Nanobody design against ribosome-binding factor A

An arginine on a helix near the target's N-terminus stood out at this site, lying within reach of both CDR1 and CDR3 of the starting nanobody. The target was ribosome-binding factor A from Thermotogae. All structures and binding effects described here were computed, and none was measured.

Target sequence: MASSYRKEMLESEIKKVLTVTLSSYTSYNDSLGMVSIVRVELTKDKRFATVFVSLMGPDESKKKLVKRLNEDKGIFRTAIAKNIRLFKAPEIRFKEDIGIEASLRVAQLLEKIERERTNTKDE

Starting nanobody: DVQLVESGGGLVQAGGSLRLSCAASGFTFSNYYMYWGRQAPGKGREWVSGINSNGSYTAYASSVKGRFTISRDNAKNTLYLQMNNLKPEDTALYYCVKDAASVYDDDDDDDEEDYWGQGTQVTVSS

Here is the predicted structure of the unmutated complex.
Amino acid sequence: MASSYRKEMLESEIKKVLTVTLSSYTSYNDSLGMVSIVRVELTKDKRFATVFVSLMGPDESKKKLVKRLNEDKGIFRTAIAKNIRLFKAPEIRFKEDIGIEASLRVAQLLEKIERERTNTKDE
Amino acid sequence: DVQLVESGGGLVQAGGSLRLSCAASGFTFSNYYMYWGRQAPGKGREWVSGINSNGSYTAYASSVKGRFTISRDNAKNTLYLQMNNLKPEDTALYYCVKDAASVYDDDDDDDEEDYWGQGTQVTVSS
């Protein structure tokens, strides 16, 4: 429980840094479509980060974009190292966020359950 | 020895404000993420807010976002929580919390628990 606070905060911090970096990256590269970062997942040891992105366009274009982001992952890792005080910046891997509607529905259900538990238990 | 000494709690009417302070000693304060936690009567401990080591990033539980502001002063080794528009459900013992690991530690070998202070009581009356 206690160790998850920093992991969650770091995931959010990394998302913020990479969102700015991605904006600059896409402005510089006309061939990229609309890309946004959905979430960042760190491993427990914080050595690896999976960066889930949302993409617009045909499936072939999405695969090409993800491949291109992964080829340039060093740019994004450098941005983390420069902007976040860490022992070592995590290794980065970009993946397409698939099933975002299903994930949102599950998250909404969990939030509803948590509100009901909190209200019922006076929390 | 690590010490976290919370102060600033008290009895306040709903809609009121309080500012909590936490004086930290026994560690290099500026190398650690810090948190505020709370425990309402008959409830488990709940994370309220967090701040990274240099104060450039803050996060809040959804129940307090927009009402509470975490901050730190690394020159004074002090953590703060500004609580505005207080509600009866904010009634709890509020704890200053030090993350177990410094930002320079390798976390894969670290099973240590975060350090919790003694707490300061906040009571919000209707």

That arginine was Arg6. The helical part of the site also included Tyr5, Met9, Leu10, Ser12, Glu13 and Lys16, while target loops supplied Lys44, Asp45, Lys46, Arg47, Arg85 and Phe87. Residues are numbered sequentially along each chain, without an antibody numbering scheme. Every change was made in the binder, on the running best, which at first was the starting design.

Variant 1. With glutamate in place of Asn54 (CDR2) and tryptophan in place of Asp99 (CDR3), the design ranked far lower. Asn54 had only grazed the target's Arg85, whereas Asp99 had rested against Arg6. A bulky indole may have suited that arginine less well than a small acid, but the variant gave no reliable pose in which to check.

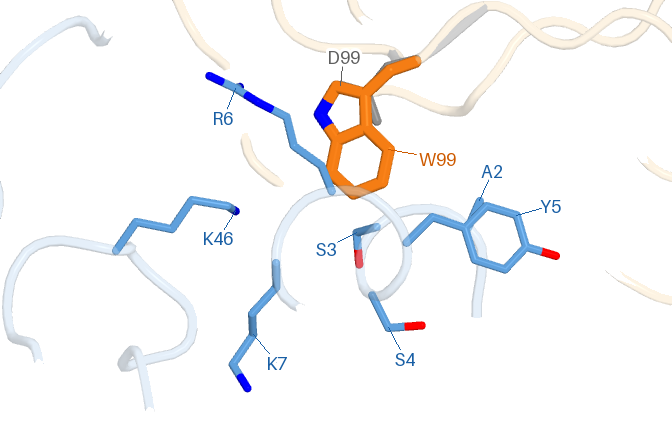
Tryptophan in place of Asp99 near Arg6 and Lys46, overlaid on the earlier pose, with the old side chain gray, the new one orange and target residues blue. Only one of the repeated predictions is pictured each time, with dashes for its possible hydrogen bonds; some don't hold up in repeat predictions, and the text doesn't count them.

Variant 2. Histidine in place of Asn31 (CDR1) and proline in place of Asp106 (CDR3) sent the ranking far lower. Asn31 had made no lasting contact, but Asp106 had formed a salt bridge with the target's Arg47 and leaned on Phe87. Proline removes that charge and restricts the backbone, making it the likelier reason that no dependable complex emerged.

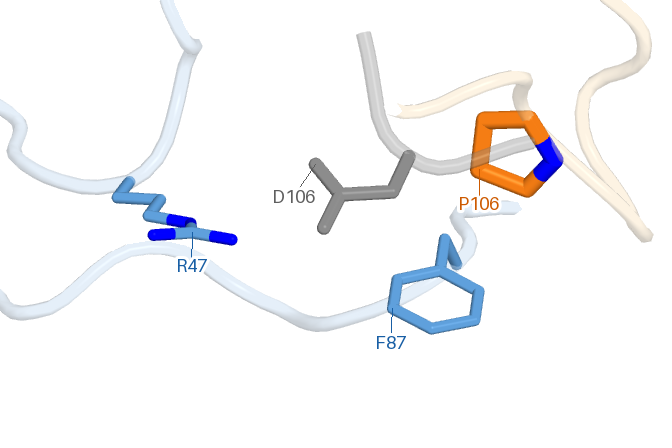
Proline in place of Asp106 beside Arg47 and Phe87, overlaid on the earlier pose.

Variant 3. This variant carried phenylalanine in place of Tyr35 (CDR1), valine in place of Ile51 (CDR2) and asparagine in place of Asp107 (CDR3), and it ranked far lower. Tyr35 had lain against the target's Tyr5 and Met9 and hydrogen-bonded to the Arg6 backbone. Asp107 had made salt bridges with Arg6 and Lys46, while Ile51 only brushed Met9. The binder's placement became uncertain, perhaps because these conservative-looking changes removed a useful hydroxyl and a useful charge.

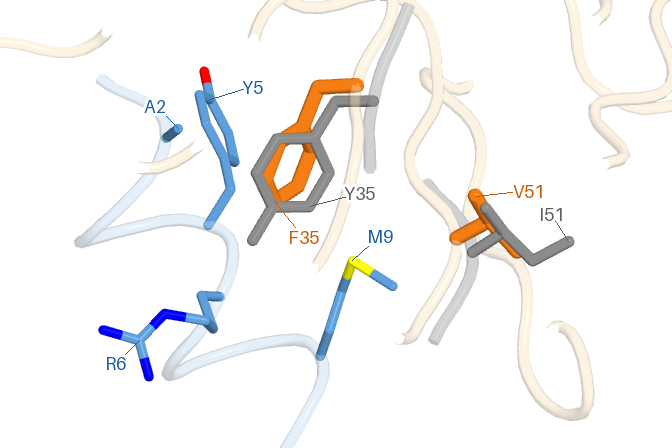
Phenylalanine in place of Tyr35 and valine in place of Ile51, with Tyr5, Arg6 and Met9.

Variant 4. Tyrosine in place of Asn31 (CDR1), together with phenylalanine in place of Tyr57 (CDR2), ranked higher. Position 31 still had no steady partner. Phe57 covered the same helical patch as the tyrosine had (Met9, Ser12, Glu13 and Lys16), suggesting that a ring sufficed there without the hydroxyl. The binder's Tyr35 lost its contact with Met9, and the contacts did not explain the gain. Both changes entered the running best.

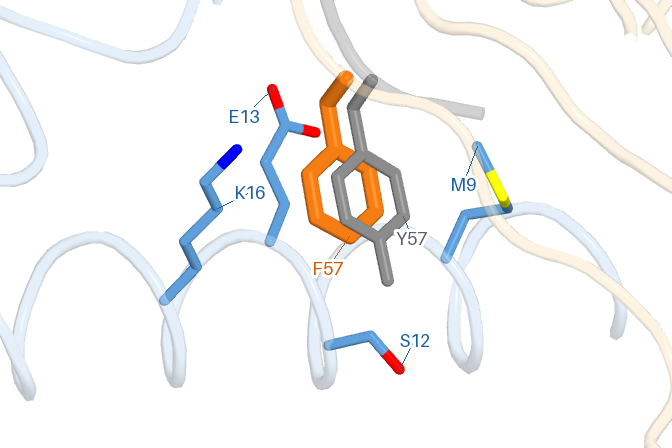
Phenylalanine in place of Tyr57, with Met9, Ser12, Glu13 and Lys16.

Variant 5. The design ranked far lower with glutamine in place of Gly50 (CDR2), asparagine in place of Asp108 and asparagine in place of Glu113 (both CDR3). Gly50 and Glu113 had been at the fringes of the target's Met9 and Met1, respectively. Asp108 had sat against the like-charged Asp45 but also paired with Arg47, so neutralizing it would remove an attraction along with a repulsion. Glutamine may also have crowded the glycine's position, though no trustworthy pose was available to show this.

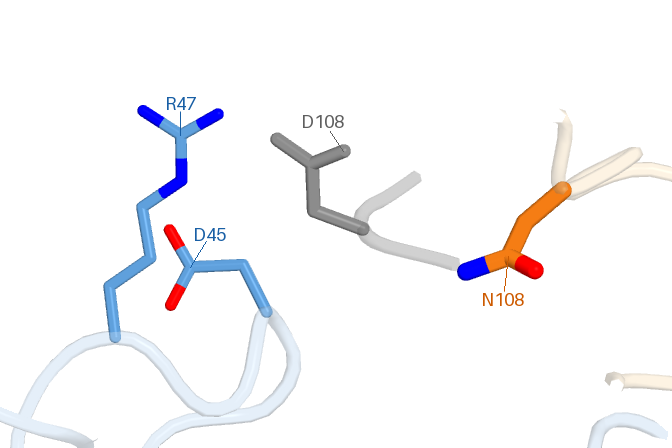
Asparagine in place of Asp108 near Asp45 and Arg47, overlaid on the earlier pose.

Variant 6. Glutamate in place of Phe57 (CDR2) and tyrosine in place of Asp106 (CDR3) ranked lower. Glu57 kept the helical contacts and added a hydrogen bond to the target's Ser12 and a salt bridge to Lys16. Tyr106 stayed against Phe87 but gave up the bridge to Arg47.

Elsewhere, the binder's Tyr35 and framework Trp47 gained contacts at the target's N-terminus. However, Asp108 lost its bridge to Arg47, and the hydrogen bonds from Tyr33 to Glu13 and from Tyr35 to the Arg6 backbone disappeared. These losses apparently outweighed the new contacts.

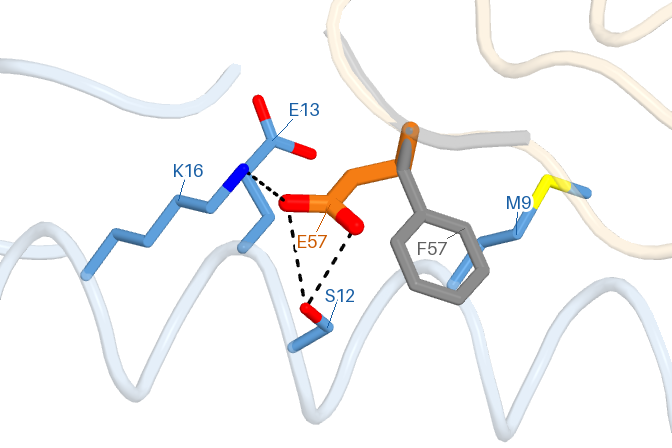
Glutamate in place of Phe57 with Met9, Ser12, Glu13 and Lys16, the old binder overlaid on the new pose.

Variant 7. Combining phenylalanine in place of Ser53 (CDR2) with glycine in place of Asp99 and alanine in place of Asp108 (both CDR3) gave a far lower ranking. Ser53 had made only glancing contact with the target's Arg85, while the aspartates had met Arg6 and Arg47, respectively. Stripping acids from a loop facing basic residues could explain why no convincing pose was found, as could the added bulk at position 53.

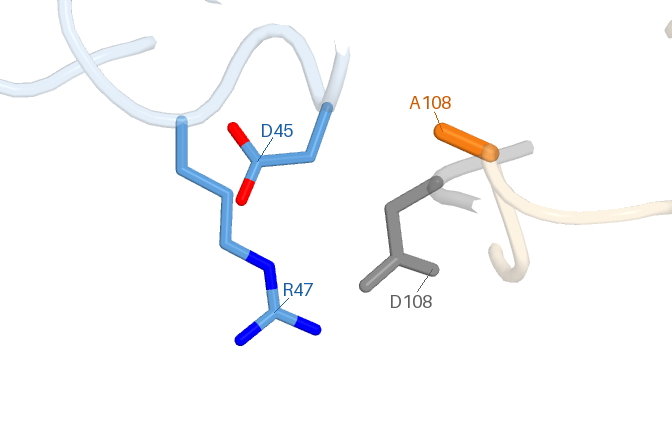
Alanine in place of Asp108 near Asp45 and Arg47, overlaid on the earlier pose.

Variant 8. Proline in place of Phe57 (CDR2), leucine in place of Tyr104 and tyrosine in place of Glu113 (both CDR3) ranked far lower. Tyr104 had only skimmed the target's Arg85 and Phe87, and Glu113 had been similarly peripheral. Phe57 had spanned the helix from Met9 to Lys16, which the small, rigid proline probably could not do. The predicted complex was too uncertain to confirm this.

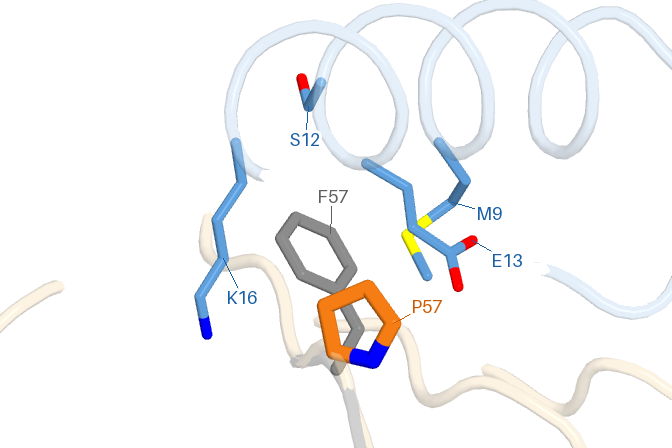
Proline in place of Phe57 with Met9, Ser12, Glu13 and Lys16, overlaid on the earlier pose.

Variant 9. With tyrosine in place of Ser53 (CDR2), glutamine in place of Asp99 and isoleucine in place of Glu112 (both CDR3), the ranking was far lower. Ser53 had lightly touched the target's Arg85, and Glu112 its Met1 and Ser3. Glutamine kept position 99 polar but took away the charge next to Arg6. As in variant 7, a ring at 53 accompanied the loss of Asp99, so either could have left the pose unresolved.

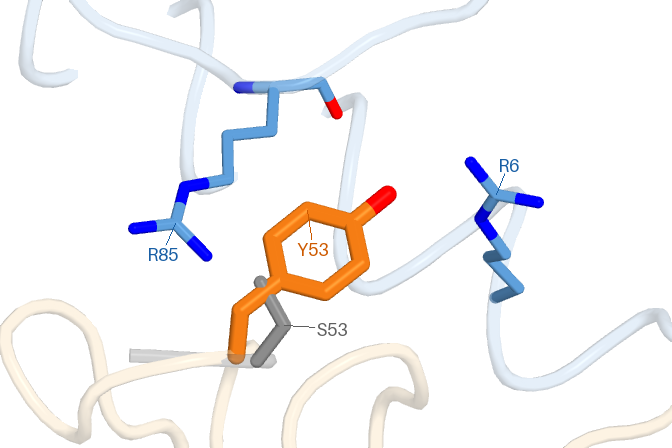
Tyrosine in place of Ser53 near Arg6 and Arg85, overlaid on the earlier pose.

Variant 10. Three CDR3 changes, tyrosine in place of Asp99, isoleucine in place of Asp105 and glutamine in place of Asp108, ranked far lower. Asp105 had hardly reached the target's Phe87, but the other aspartates had engaged Arg6 and Arg47. No credible binding mode remained, plausibly because the loop had lost so much negative charge.

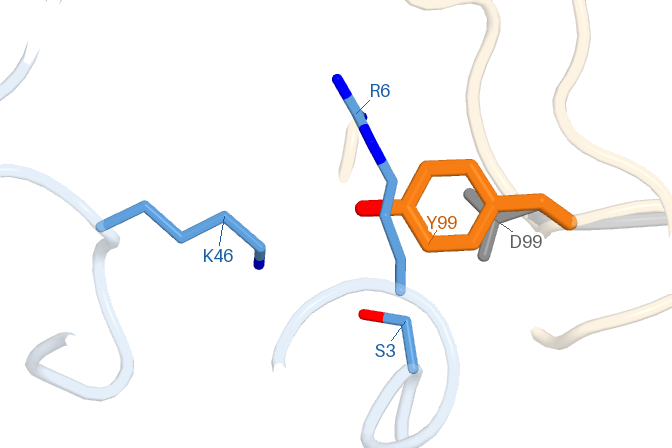
Tyrosine in place of Asp99 near Ser3, Arg6 and Lys46, overlaid on the earlier pose.

Variant 11. Leucine in place of Asn54 (CDR2), glycine in place of Ala101 and glutamate in place of Tyr104 (both CDR3) ranked higher. Where the tyrosine had merely brushed the target's Arg85 and Phe87, Glu104 formed a salt bridge with Arg85. Leu54 came into light contact with Arg85, and Gly101, like the alanine, just grazed Arg6.

The binder's Tyr33 and Tyr35 gained packing against Glu13 and Met9, respectively, while Ser102 lost a backbone hydrogen bond to Arg6. The new charge pair was the most evident explanation, although it was not tested alone. All three changes were carried into the running best.

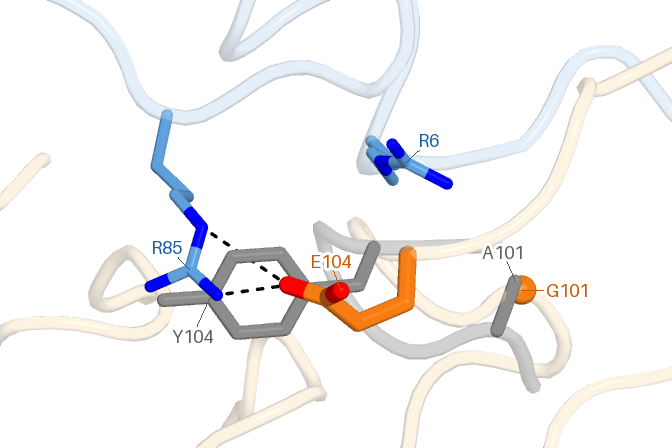
Glutamate in place of Tyr104 and glycine in place of Ala101, with Arg6 and Arg85.

Variant 12. A far lower ranking followed from methionine in place of Tyr35 (CDR1), tryptophan in place of Gly50 (CDR2) and methionine in place of Asp105 (CDR3). Methionine could not reproduce the ring that had met the target's Tyr5 and Met9, or the hydroxyl suited to the Arg6 backbone. Tryptophan may not have fitted where glycine had sat near Met9. Asp105 had been marginal to Phe87, and the variant's own contacts could not be determined.

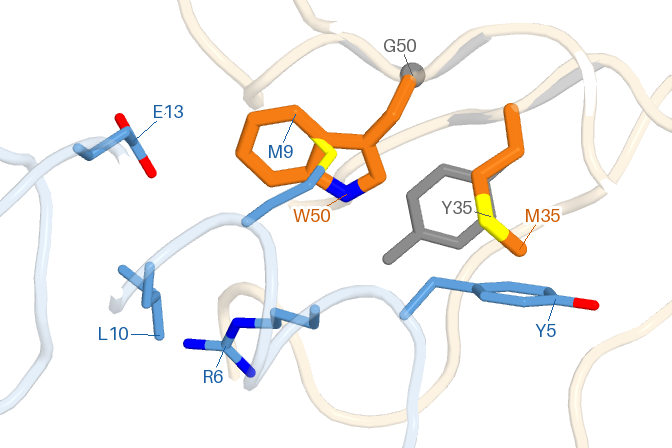
Methionine in place of Tyr35 and tryptophan in place of Gly50 near Tyr5, Arg6 and Met9, overlaid on the earlier pose.

Variant 13. Phenylalanine in place of Gly50 (CDR2), leucine in place of Asp105 and proline in place of Asp107 (both CDR3) ranked far lower. Positions 50 and 105 had contributed little direct contact, whereas Asp107 had bridged the target's Arg6 and Lys46. Losing those charge pairs, stiffening the loop or adding bulk near Met9 could each account for the lack of a reliable pose.

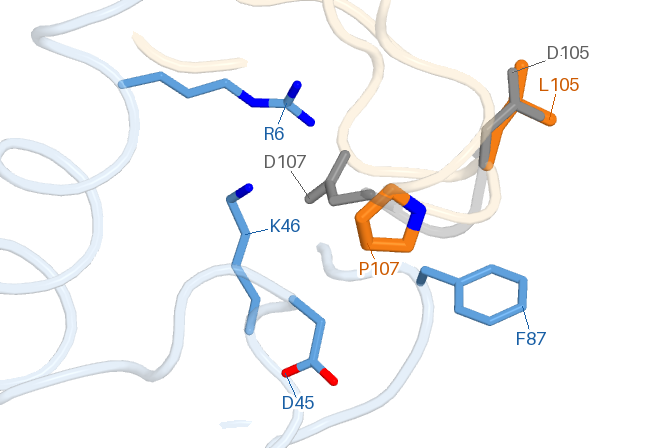
Proline in place of Asp107 and leucine in place of Asp105, with Arg6, Asp45, Lys46 and Phe87.

Variant 14. The design ranked far lower with aspartate in place of Tyr33 (CDR1) and tryptophan in place of Asp105 (CDR3). Tyr33 had nestled among the target's Arg6, Met9, Leu10 and Glu13, hydrogen-bonding to the last. Aspartate would cover little of that surface and bring a like charge toward Glu13. This seemed a likelier cause of the uncertain docking than the change at the edge of Phe87.

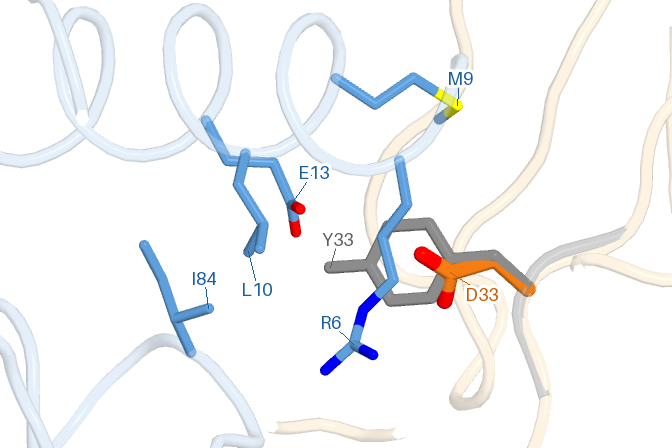
Aspartate in place of Tyr33 near Arg6, Met9, Leu10 and Glu13, overlaid on the earlier pose.

Variant 15. Valine in place of Tyr33, phenylalanine in place of Tyr35 (both CDR1) and arginine in place of Phe57 (CDR2) ranked far lower. All three original rings had lain along the target's helix. The changes removed the hydroxyls suited to Glu13 and the Arg6 backbone and put a positive charge near Lys16. Any of these may have contributed, and the binder could no longer be placed with confidence.

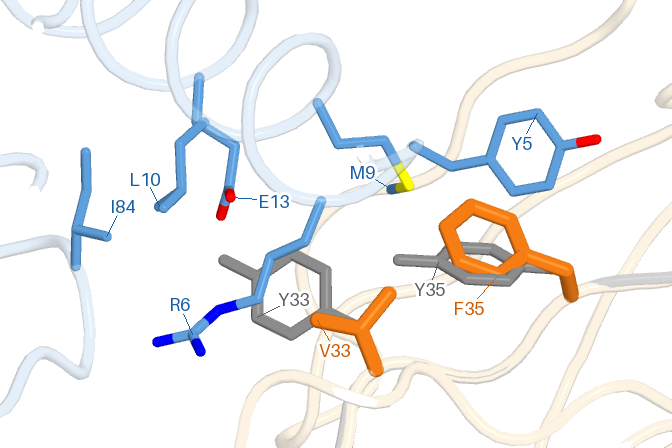
Valine in place of Tyr33 and phenylalanine in place of Tyr35 near Tyr5, Arg6, Met9 and Glu13, overlaid on the earlier pose.

The best design overall was variant 11, which differed from the start by Tyr31, Leu54, Phe57, Gly101 and Glu104. It ranked far higher than the starting nanobody, and its predicted interface was moderately confident.

Final nanobody: DVQLVESGGGLVQAGGSLRLSCAASGFTFSYYYMYWGRQAPGKGREWVSGINSLGSFTAYASSVKGRFTISRDNAKNTLYLQMNNLKPEDTALYYCVKDAGSVEDDDDDDDEEDYWGQGTQVTVSS

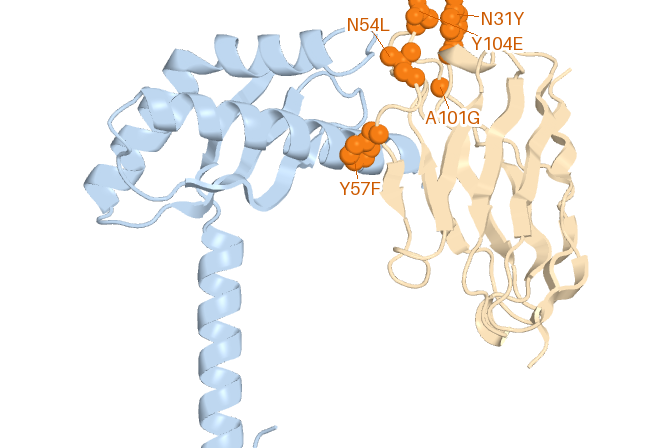
The whole final complex, with the target pale blue, the binder pale orange and side chains that differ from the start as orange spheres.

Against the target's helix, the predictions favored aromatic side chains. The binder's Tyr33 and Tyr35 combined packing with hydrogen bonds to Glu13 and the Arg6 backbone, and Phe57 covered the stretch from Met9 to Lys16. Trp47 against Tyr5 and Asn52 bonding to Glu13 completed that face, though neither was varied.

Against the basic residues, the predictions favored an acidic CDR3. The binder's Asp99 lay against Arg6, and salt bridges joined Glu104 to Arg85, Asp106 to Arg47, Asp107 to Arg6 and Lys46, and Asp110 to Lys44. Val103 added a backbone-to-backbone hydrogen bond with the target's Phe87.

The changes to avoid appeared to be removing the aspartates at 99 and 105 to 108, replacing Tyr33 or Tyr35, enlarging Gly50 or Ser53, and putting proline at contact positions. Because every variant combined changes, these were patterns in the predictions, and no single residue's effect was isolated.